The target is the phage head morphogenesis domain-containing protein.

Target sequence: MADEIHALGKNEIQDIDYETYFGEMDLSDEEKEDRKKLAEKFEKIFVMLFALLSGKEETEITTITKEFIIRYESIATQYCKAKKTPSYITDYARYIVNEVVDATTQNTEVEYFTSQKRAKNVAANEANAVGNYRLQTEMVKQGYKTKEWRSKEDSHVRPTHAEVDRKRINIFEPFEVGNSLMMFPKDHSLGAEVKEISNCRCSVKYYK

Starting minibinder sequence: MRYYVLALPKDATEEAKKEFKKIVEELAKEGLGKILVGYKSGKHFAVDMAEESEKILEEWKKEGKIAHLGAFDAEEQ

Modelled complex:
Amino acid sequence: MADEIHALGKNEIQDIDYETYFGEMDLSDEEKEDRKKLAEKFEKIFVMLFALLSGKEETEITTITKEFIIRYESIATQYCKAKKTPSYITDYARYIVNEVVDATTQNTEVEYFTSQKRAKNVAANEANAVGNYRLQTEMVKQGYKTKEWRSKEDSHVRPTHAEVDRKRINIFEPFEVGNSLMMFPKDHSLGAEVKEISNCRCSVKYYK
Amino acid sequence: MRYYVLALPKDATEEAKKEFKKIVEELAKEGLGKILVGYKSGKHFAVDMAEESEKILEEWKKEGKIAHLGAFDAEEQ
Repeated sequence: MADEIHALGKNEIQDIDYETYFGEMDLSDEEKEDRKKLAEKFEKIFVMLFALLSGKEETEITTITKEFIIRYESIATQYCKAKKTPSYITDYARYIVNEVVDATTQNTEVEYFTSQKRAKNVAANEANAVGNYRLQTEMVKQGYKTKEWRSKEDSHVRPTHAEVDRKRINIFEPFEVGNSLMMFPKDHSLGAEVKEISNCRCSVKYYK
Repeated sequence: MRYYVLALPKDATEEAKKEFKKIVEELAKEGLGKILVGYKSGKHFAVDMAEESEKILEEWKKEGKIAHLGAFDAEEQ
């Protein structure tokens, strides 16, 4: 979320069109469509969240945060087609909703932080985080053995992601991305640095 | 299947890596888990463990024996 202030100062925050955003990713047509739908659901809750946070006291913010952790969990659990919320999703929902709330409440004077534009940016990023988790889980279940990090391979790819691009490892092994460990792009579970997670559109290709 | 990725801190000493490996191997000997991938560095492992053994992994994290615990589900959709 500190990255948002920096990106805003550099005029690097893009207007998101989900069709274009996911269409540019190295994903199947089905996964692109699934993530678009997921982002639309996340956008709705983030629009509501931003509207509710204005002018609130700390205790009210805590209550709102807890409610939206539950909403995030519900959307993500449904996307994962899980009857019981995976612990990964529970932990991530708590982490990310708190991060989004903190950034919003600390920057209320900046119109972007409560805007639809921000809701779309956050939603697209969250669709990728949850989508990458679901894909890893499904590929393990289907017996896939190895996985390969795939960047966009353009001039905007960070050096650490360019360096891990095309590395093929065991499906149960974390990628080493700079000084961070990640099972897939945007994986927070192994203590990855925020700079390696934020705004990443890298994907993973799986092999039997 | 449910599996866990366990990681030590980046600056773990050789003694910590040796102890971590021993603990993971002891868990496997007791029938509480199966090592899926053991990395040569001794810093991270992937294990297939029964769900009831998850409390053991959480206690290890609380005790500082592991720095990070990633839990990944692939069952019961």

All structures and outcomes here are computed predictions, and none has been tested by experiment.

## Design 1

Does the p.Tyr39Asn variant retain less affinity for the target than the starting binder?

Prediction: No, it is expected to hold far more, and it becomes the running best. In a binder loop, Tyr39 rests against the target's Glu173, whereas the smaller Asn39 only grazes Glu176. A compact polar amide may suit this acidic patch better than a bulky ring, though the contacts alone do not explain so large a gain.

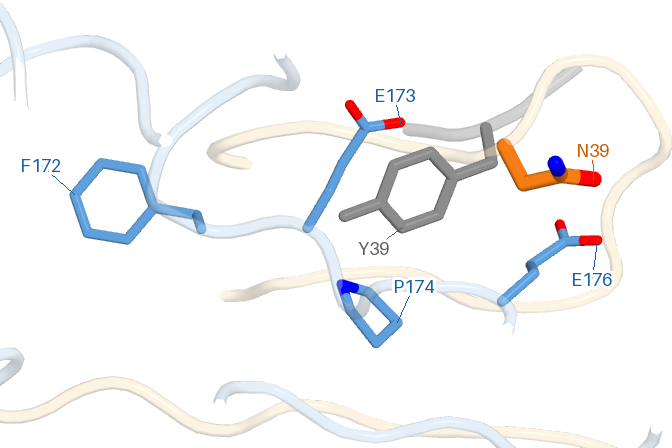
The p.Tyr39Asn change, with the old side chain in gray, the new one in orange, and target residues Phe172, Glu173, Pro174 and Glu176 in blue. The close-ups each come from a single predicted structure, whose polar contacts are dashed; the text counts only contacts that most of the models share.

## Design 2

Would p.Phe72Arg make the binder better?

Prediction: Probably not; it looks far worse than the running best. Phe72, on the binder's fourth strand, nestles among the target's Tyr88, Tyr133, Met183 and Phe184. With arginine there, the binder cannot be placed reliably. A charged group is probably a poor substitute for a ring in these aromatic, largely nonpolar surroundings.

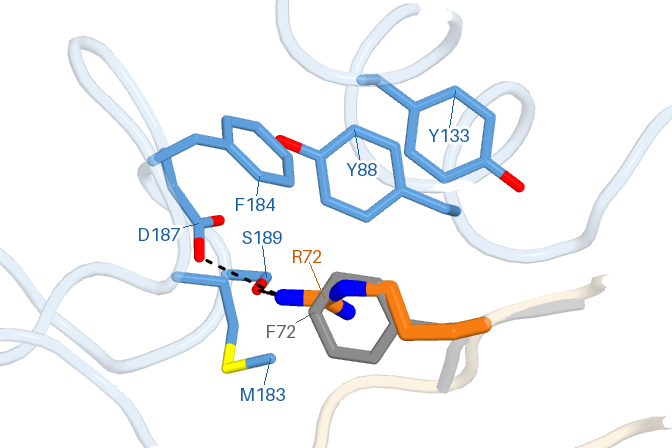
The p.Phe72Arg change with target residues Tyr88, Tyr133, Met183 and Phe184.

## Design 3

Could p.His68Val give the binder a tighter hold on the target?

Prediction: No, the modelled hold stays similar, and His68 is kept. Either side chain on the fourth strand meets the target's Leu190, suggesting that this contact does not require histidine. Elsewhere, gains accompany losses: for example, the binder's Tyr3 picks up target Met183, while its Met1 leaves target Phe172.

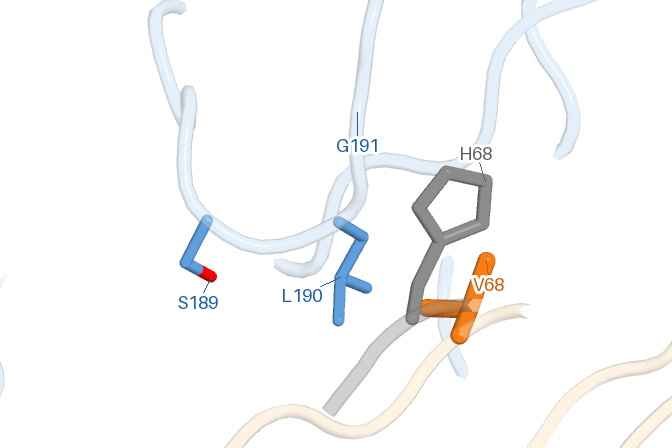
The p.His68Val change with target residues Ser189, Leu190 and Gly191.

## Design 4

Is p.Val5Tyr an upgrade?

Prediction: No, a steep downgrade, so Val5 stays. From the binder's first strand, valine fits against the target's Pro174, Met183 and Leu190. The tyrosine variant yields no trustworthy bound arrangement. The likely reason is that its large ring overfills a hydrophobic space suited to a short side chain.

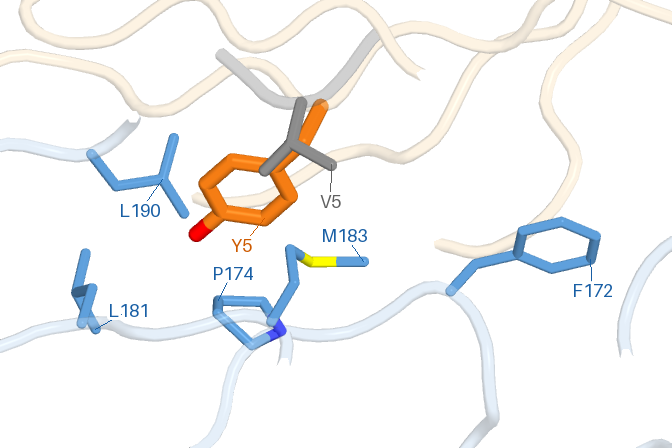
The p.Val5Tyr change with target residues Pro174, Met183 and Leu190.

## Design 5

What is the binding consequence of p.Gly70Phe?

Prediction: Greatly reduced binding is expected, and the change is dropped. Gly70, on the fourth strand, only skims the target's Ser189 and Leu190. Phenylalanine presses against both and reaches target Tyr88, Tyr133, Met183 and Phe184, while the binder's Asp73 gains contact with target Pro86 and hydrogen bonds to Ser87.

However, binder Phe72 loses target Tyr88, binder Met1 loses target Phe172, and binder Tyr3 loses its hydrogen bond to target Gln136. The new ring may compete with Phe72 and shift the binder, so added contacts need not mean a better fit.

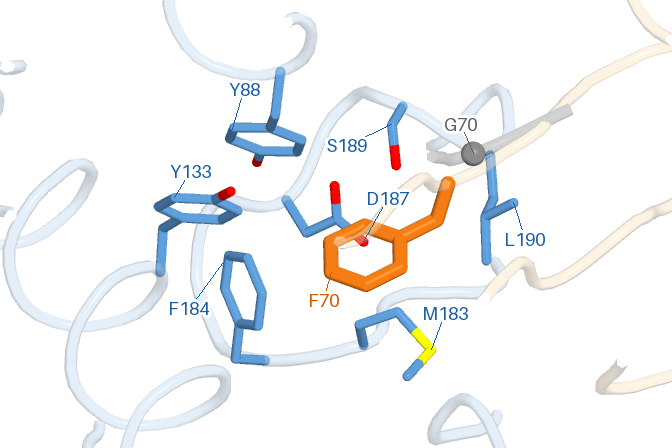
The p.Gly70Phe change with target residues Tyr88, Tyr133, Met183, Phe184, Ser189 and Leu190.

## Design 6

Does the p.Leu36Ala variant retain less affinity for the target than the running best?

Prediction: Yes, it is computed to retain far less, so Leu36 remains. On the binder's second strand, leucine lies against the target's Phe172, while alanine finds no lasting partner. Binder Tyr3 gains target Met183, but that apparently cannot make up for the lost hydrophobic cover on the Phe172 ring.

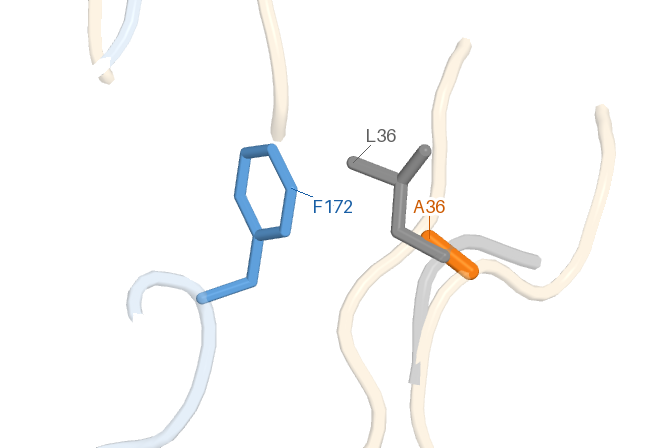
The p.Leu36Ala change with target residue Phe172.

## Design 7

Would p.Gly70Pro make the binder better?

Prediction: Probably not; it looks about unchanged, and Gly70 stays. Proline turns the binder's faint contact with target Ser189 and Leu190 into a closer fit. Its compact ring seems to be tolerated where phenylalanine is too large, but the closer fit brings no clear benefit.

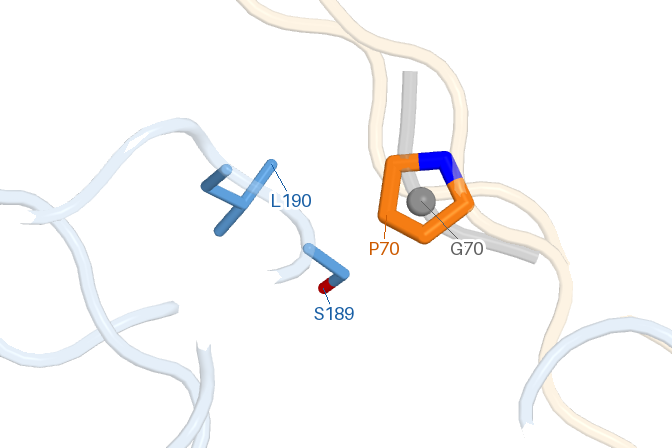
The p.Gly70Pro change with target residues Ser189 and Leu190.

## Design 8

Could p.Ala74Thr give the binder a tighter hold on the target?

Prediction: No, the expected hold is much the same, and the change is set aside. In a binder loop, Ala74 brushes the target's Thr137 and Lys141, while threonine settles against Val140. This position appears to accept either small side chain.

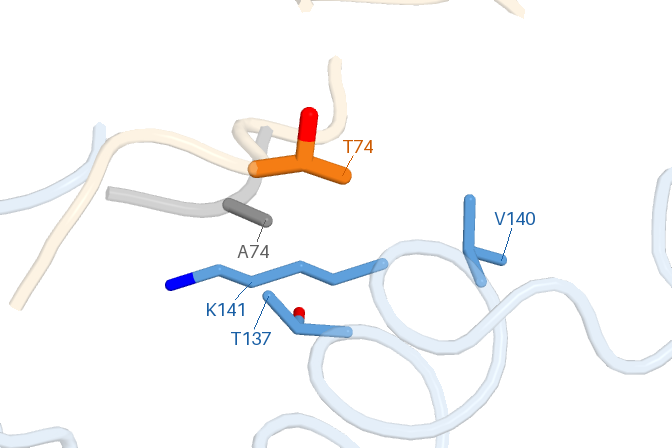
The p.Ala74Thr change with target residues Thr137, Val140 and Lys141.

## Design 9

Is p.Val5Leu an upgrade?

Prediction: No, a large downgrade, and Val5 is retained. Leucine meets the same target residues as valine, Pro174, Met183 and Leu190, but the binder's His44 loses target Leu181. Together with the tyrosine result, this suggests a tight size limit, where even one extra carbon can disturb the neighbours. Valine's preference for strands may also matter.

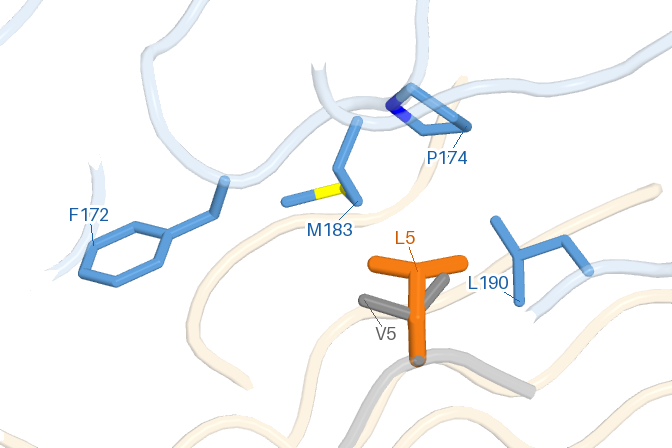
The p.Val5Leu change with target residues Phe172, Pro174, Met183 and Leu190.

## Design 10

What does p.Phe72Lys do to binding?

Prediction: Modelled binding is sharply reduced, and the running best stands. The binder's Phe72 sits against target Tyr88, Tyr133, Met183 and Phe184, but the lysine variant has no dependable placement. As with arginine, a flexible chain ending in a positive charge seems unable to replace the flat nonpolar ring.

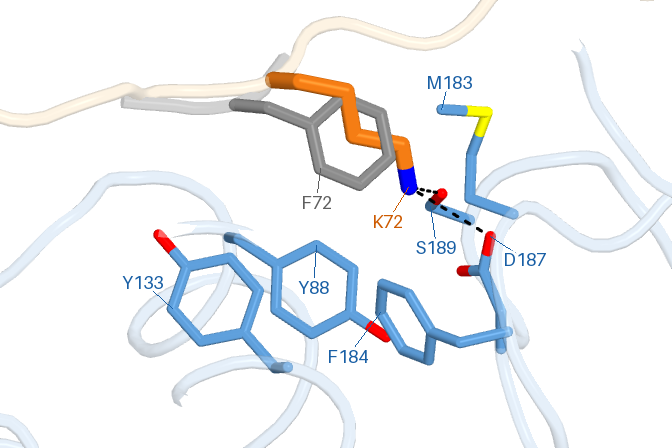
The p.Phe72Lys change with target residues Tyr88, Tyr133, Met183 and Phe184.

## Design 11

Does the p.Asp73Pro variant retain less affinity for the target than the running best?

Prediction: No, its computed affinity is about the same, and Asp73 is kept. This fourth-strand aspartate makes only glancing contact with the target's Pro86, Tyr133 and Thr137, and proline lightly touches the latter two. Neither side chain appears to contribute much.

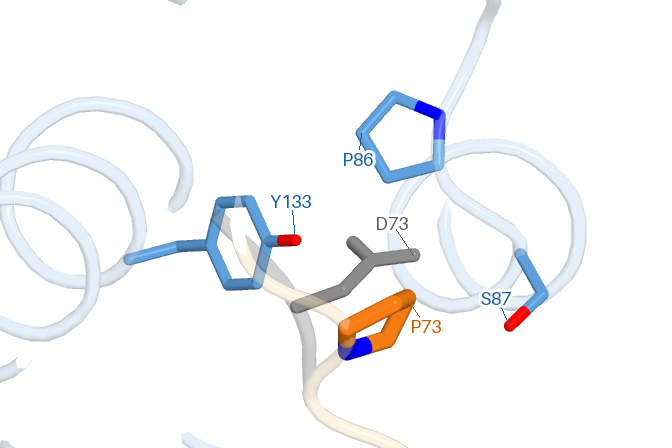
The p.Asp73Pro change with target residues Pro86, Ser87 and Tyr133.

## Design 12

Would p.Ala46Tyr make the binder better?

Prediction: Probably not; it looks much worse and is not carried forward. Ala46, on the binder's third strand, sits against the target's Phe172. With tyrosine, the binder's position becomes uncertain. There is probably room for a methyl group beside Phe172, but too little for another ring.

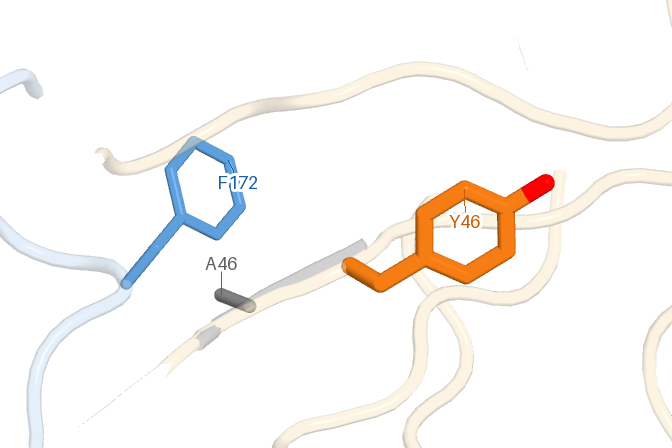
The p.Ala46Tyr change with target residue Phe172.

## Design 13

Could p.Phe72Glu give the binder a tighter hold on the target?

Prediction: No, a far looser hold is expected, so Phe72 stays. Glutamate removes the ring that meets target Tyr88, Tyr133, Met183 and Phe184, and no convincing complex emerges. Since negative and positive replacements both fare badly, the problem is probably the exchange of a hydrophobic ring for any charge.

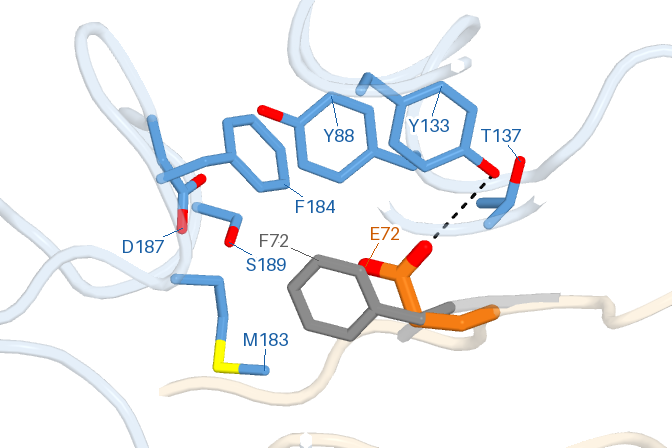
The p.Phe72Glu change with target residues Tyr88, Tyr133, Met183 and Phe184.

## Design 14

Is p.Lys43Arg an upgrade?

Prediction: Yes, an upgrade, and it joins p.Tyr39Asn in the running best. Lys43, in a binder loop, has no consistent partner on the target. Arginine forms a hydrogen bond to the backbone of target Asn179 and leans on Leu181. Both side chains are positive, so the gain probably comes from arginine's reach and its broad, hydrogen-donating guanidinium group.

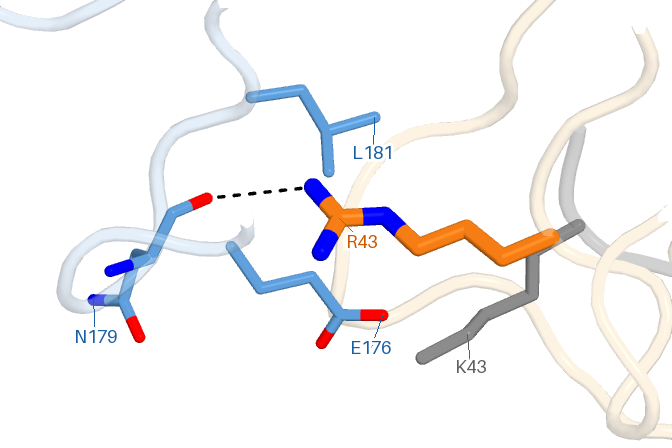
The p.Lys43Arg change with target residues Glu176, Asn179 and Leu181.

## Design 15

What is the binding consequence of p.Gly70Ala?

Prediction: Computed binding is essentially unaltered, and glycine remains. Like glycine, alanine only skims the target's Ser189 and Leu190. Binder His44 gains target Glu173, and binder His68 gains a hydrogen bond to the backbone of target Leu190, without evident benefit. Position 70 again seems tolerant of small residues.

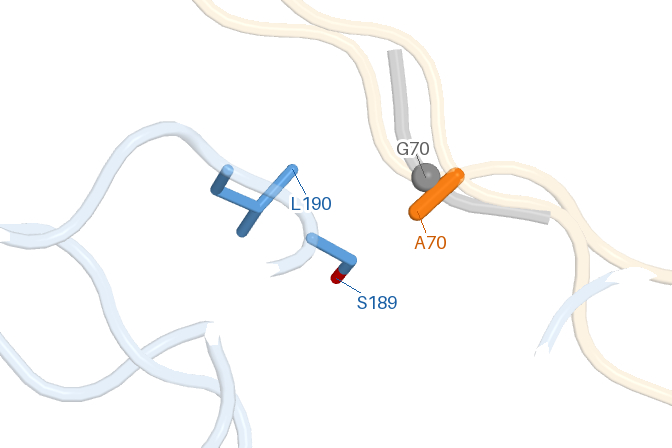
The p.Gly70Ala change with target residues Ser189 and Leu190.

## Design 16

Does the p.Leu69Phe variant retain less affinity for the target than the running best?

Prediction: No, it is expected to retain about as much, and Leu69 stays. On the fourth strand, both leucine and phenylalanine make only marginal contact with the target's Ser189 and Leu190. The extra bulk presumably lies outside the closely fitted part of the interface.

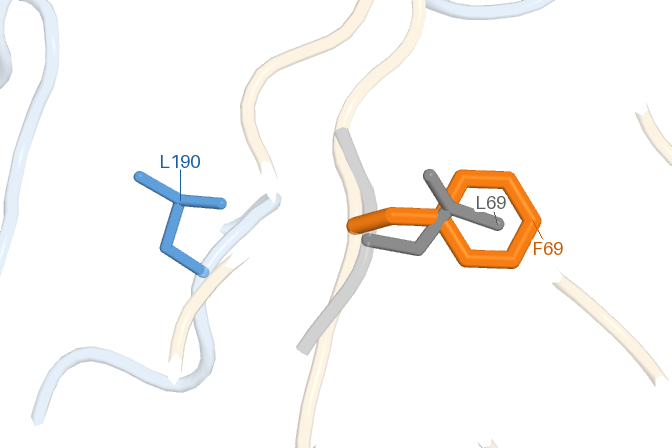
The p.Leu69Phe change with target residue Leu190.

## Design 17

Would p.His44Ala make the binder better?

Prediction: Probably, yes, and it becomes the running best. His44, on the third strand, touches the target's Pro174 and Leu181, while alanine keeps only Pro174. Elsewhere, binder Lys10 gains a salt bridge with target Glu193, and binder Asn39 now meets target Glu173 and hydrogen bonds to Glu176. Removing the ring may let the binder's loops settle closer to these acidic residues.

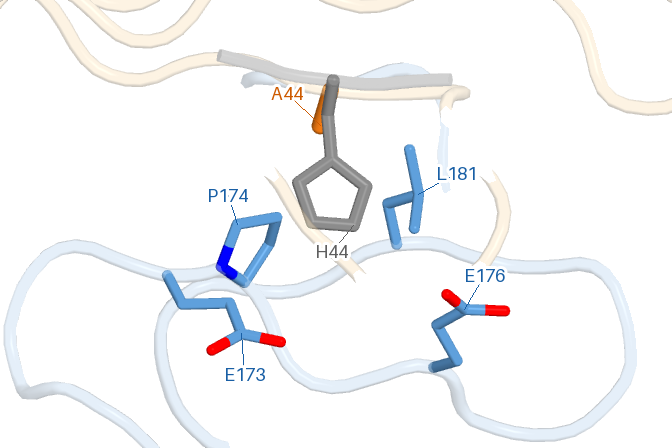
The p.His44Ala change with target residues Glu173, Pro174, Glu176 and Leu181.

## What the target wants

The best design overall is p.Tyr39Asn + p.Lys43Arg + p.His44Ala. It is predicted to be far better than the starting binder, with a confidently modelled interface.

Final sequence: MRYYVLALPKDATEEAKKEFKKIVEELAKEGLGKILVGNKSGRAFAVDMAEESEKILEEWKKEGKIAHLGAFDAEEQ

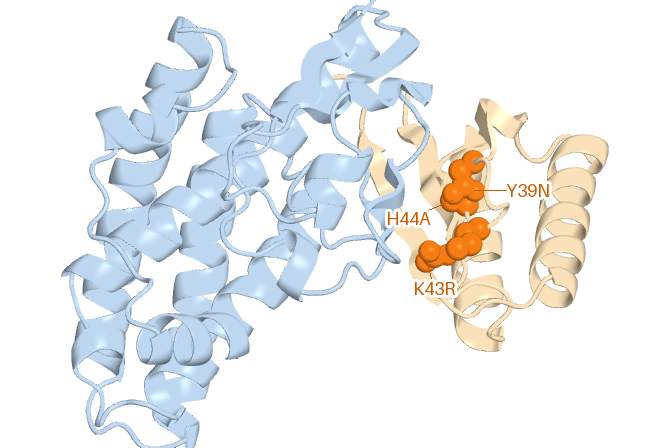
The whole final complex, with the target in pale blue, the binder in pale orange, and the changed side chains Asn39, Arg43 and Ala44 as orange spheres.

The predictions favor a closely fitted hydrophobic centre. The binder's Phe72 supplies a ring for target Tyr88, Tyr133, Met183 and Phe184, and its compact Val5 fits target Pro174, Met183 and Leu190. Target Phe172 is best served by leucine's reach at binder position 36 and alanine's small size at 46. Binder Tyr3 also meets that ring and hydrogen bonds to target Gln136, although no design tests its importance.

Around this centre, the predictions favor a small polar asparagine at binder position 39 near target Glu173 and Glu176, arginine at 43 to reach target Asn179 and Leu181, and alanine at 44 beside target Pro174. Binder positions 68, 69, 73 and 74 tolerate the replacements tried, and 70 accepts glycine, alanine or proline. The favored binders avoid charge at 72, extra bulk at 5, large aromatic rings at 46 or 70, and trimming Leu36 to alanine.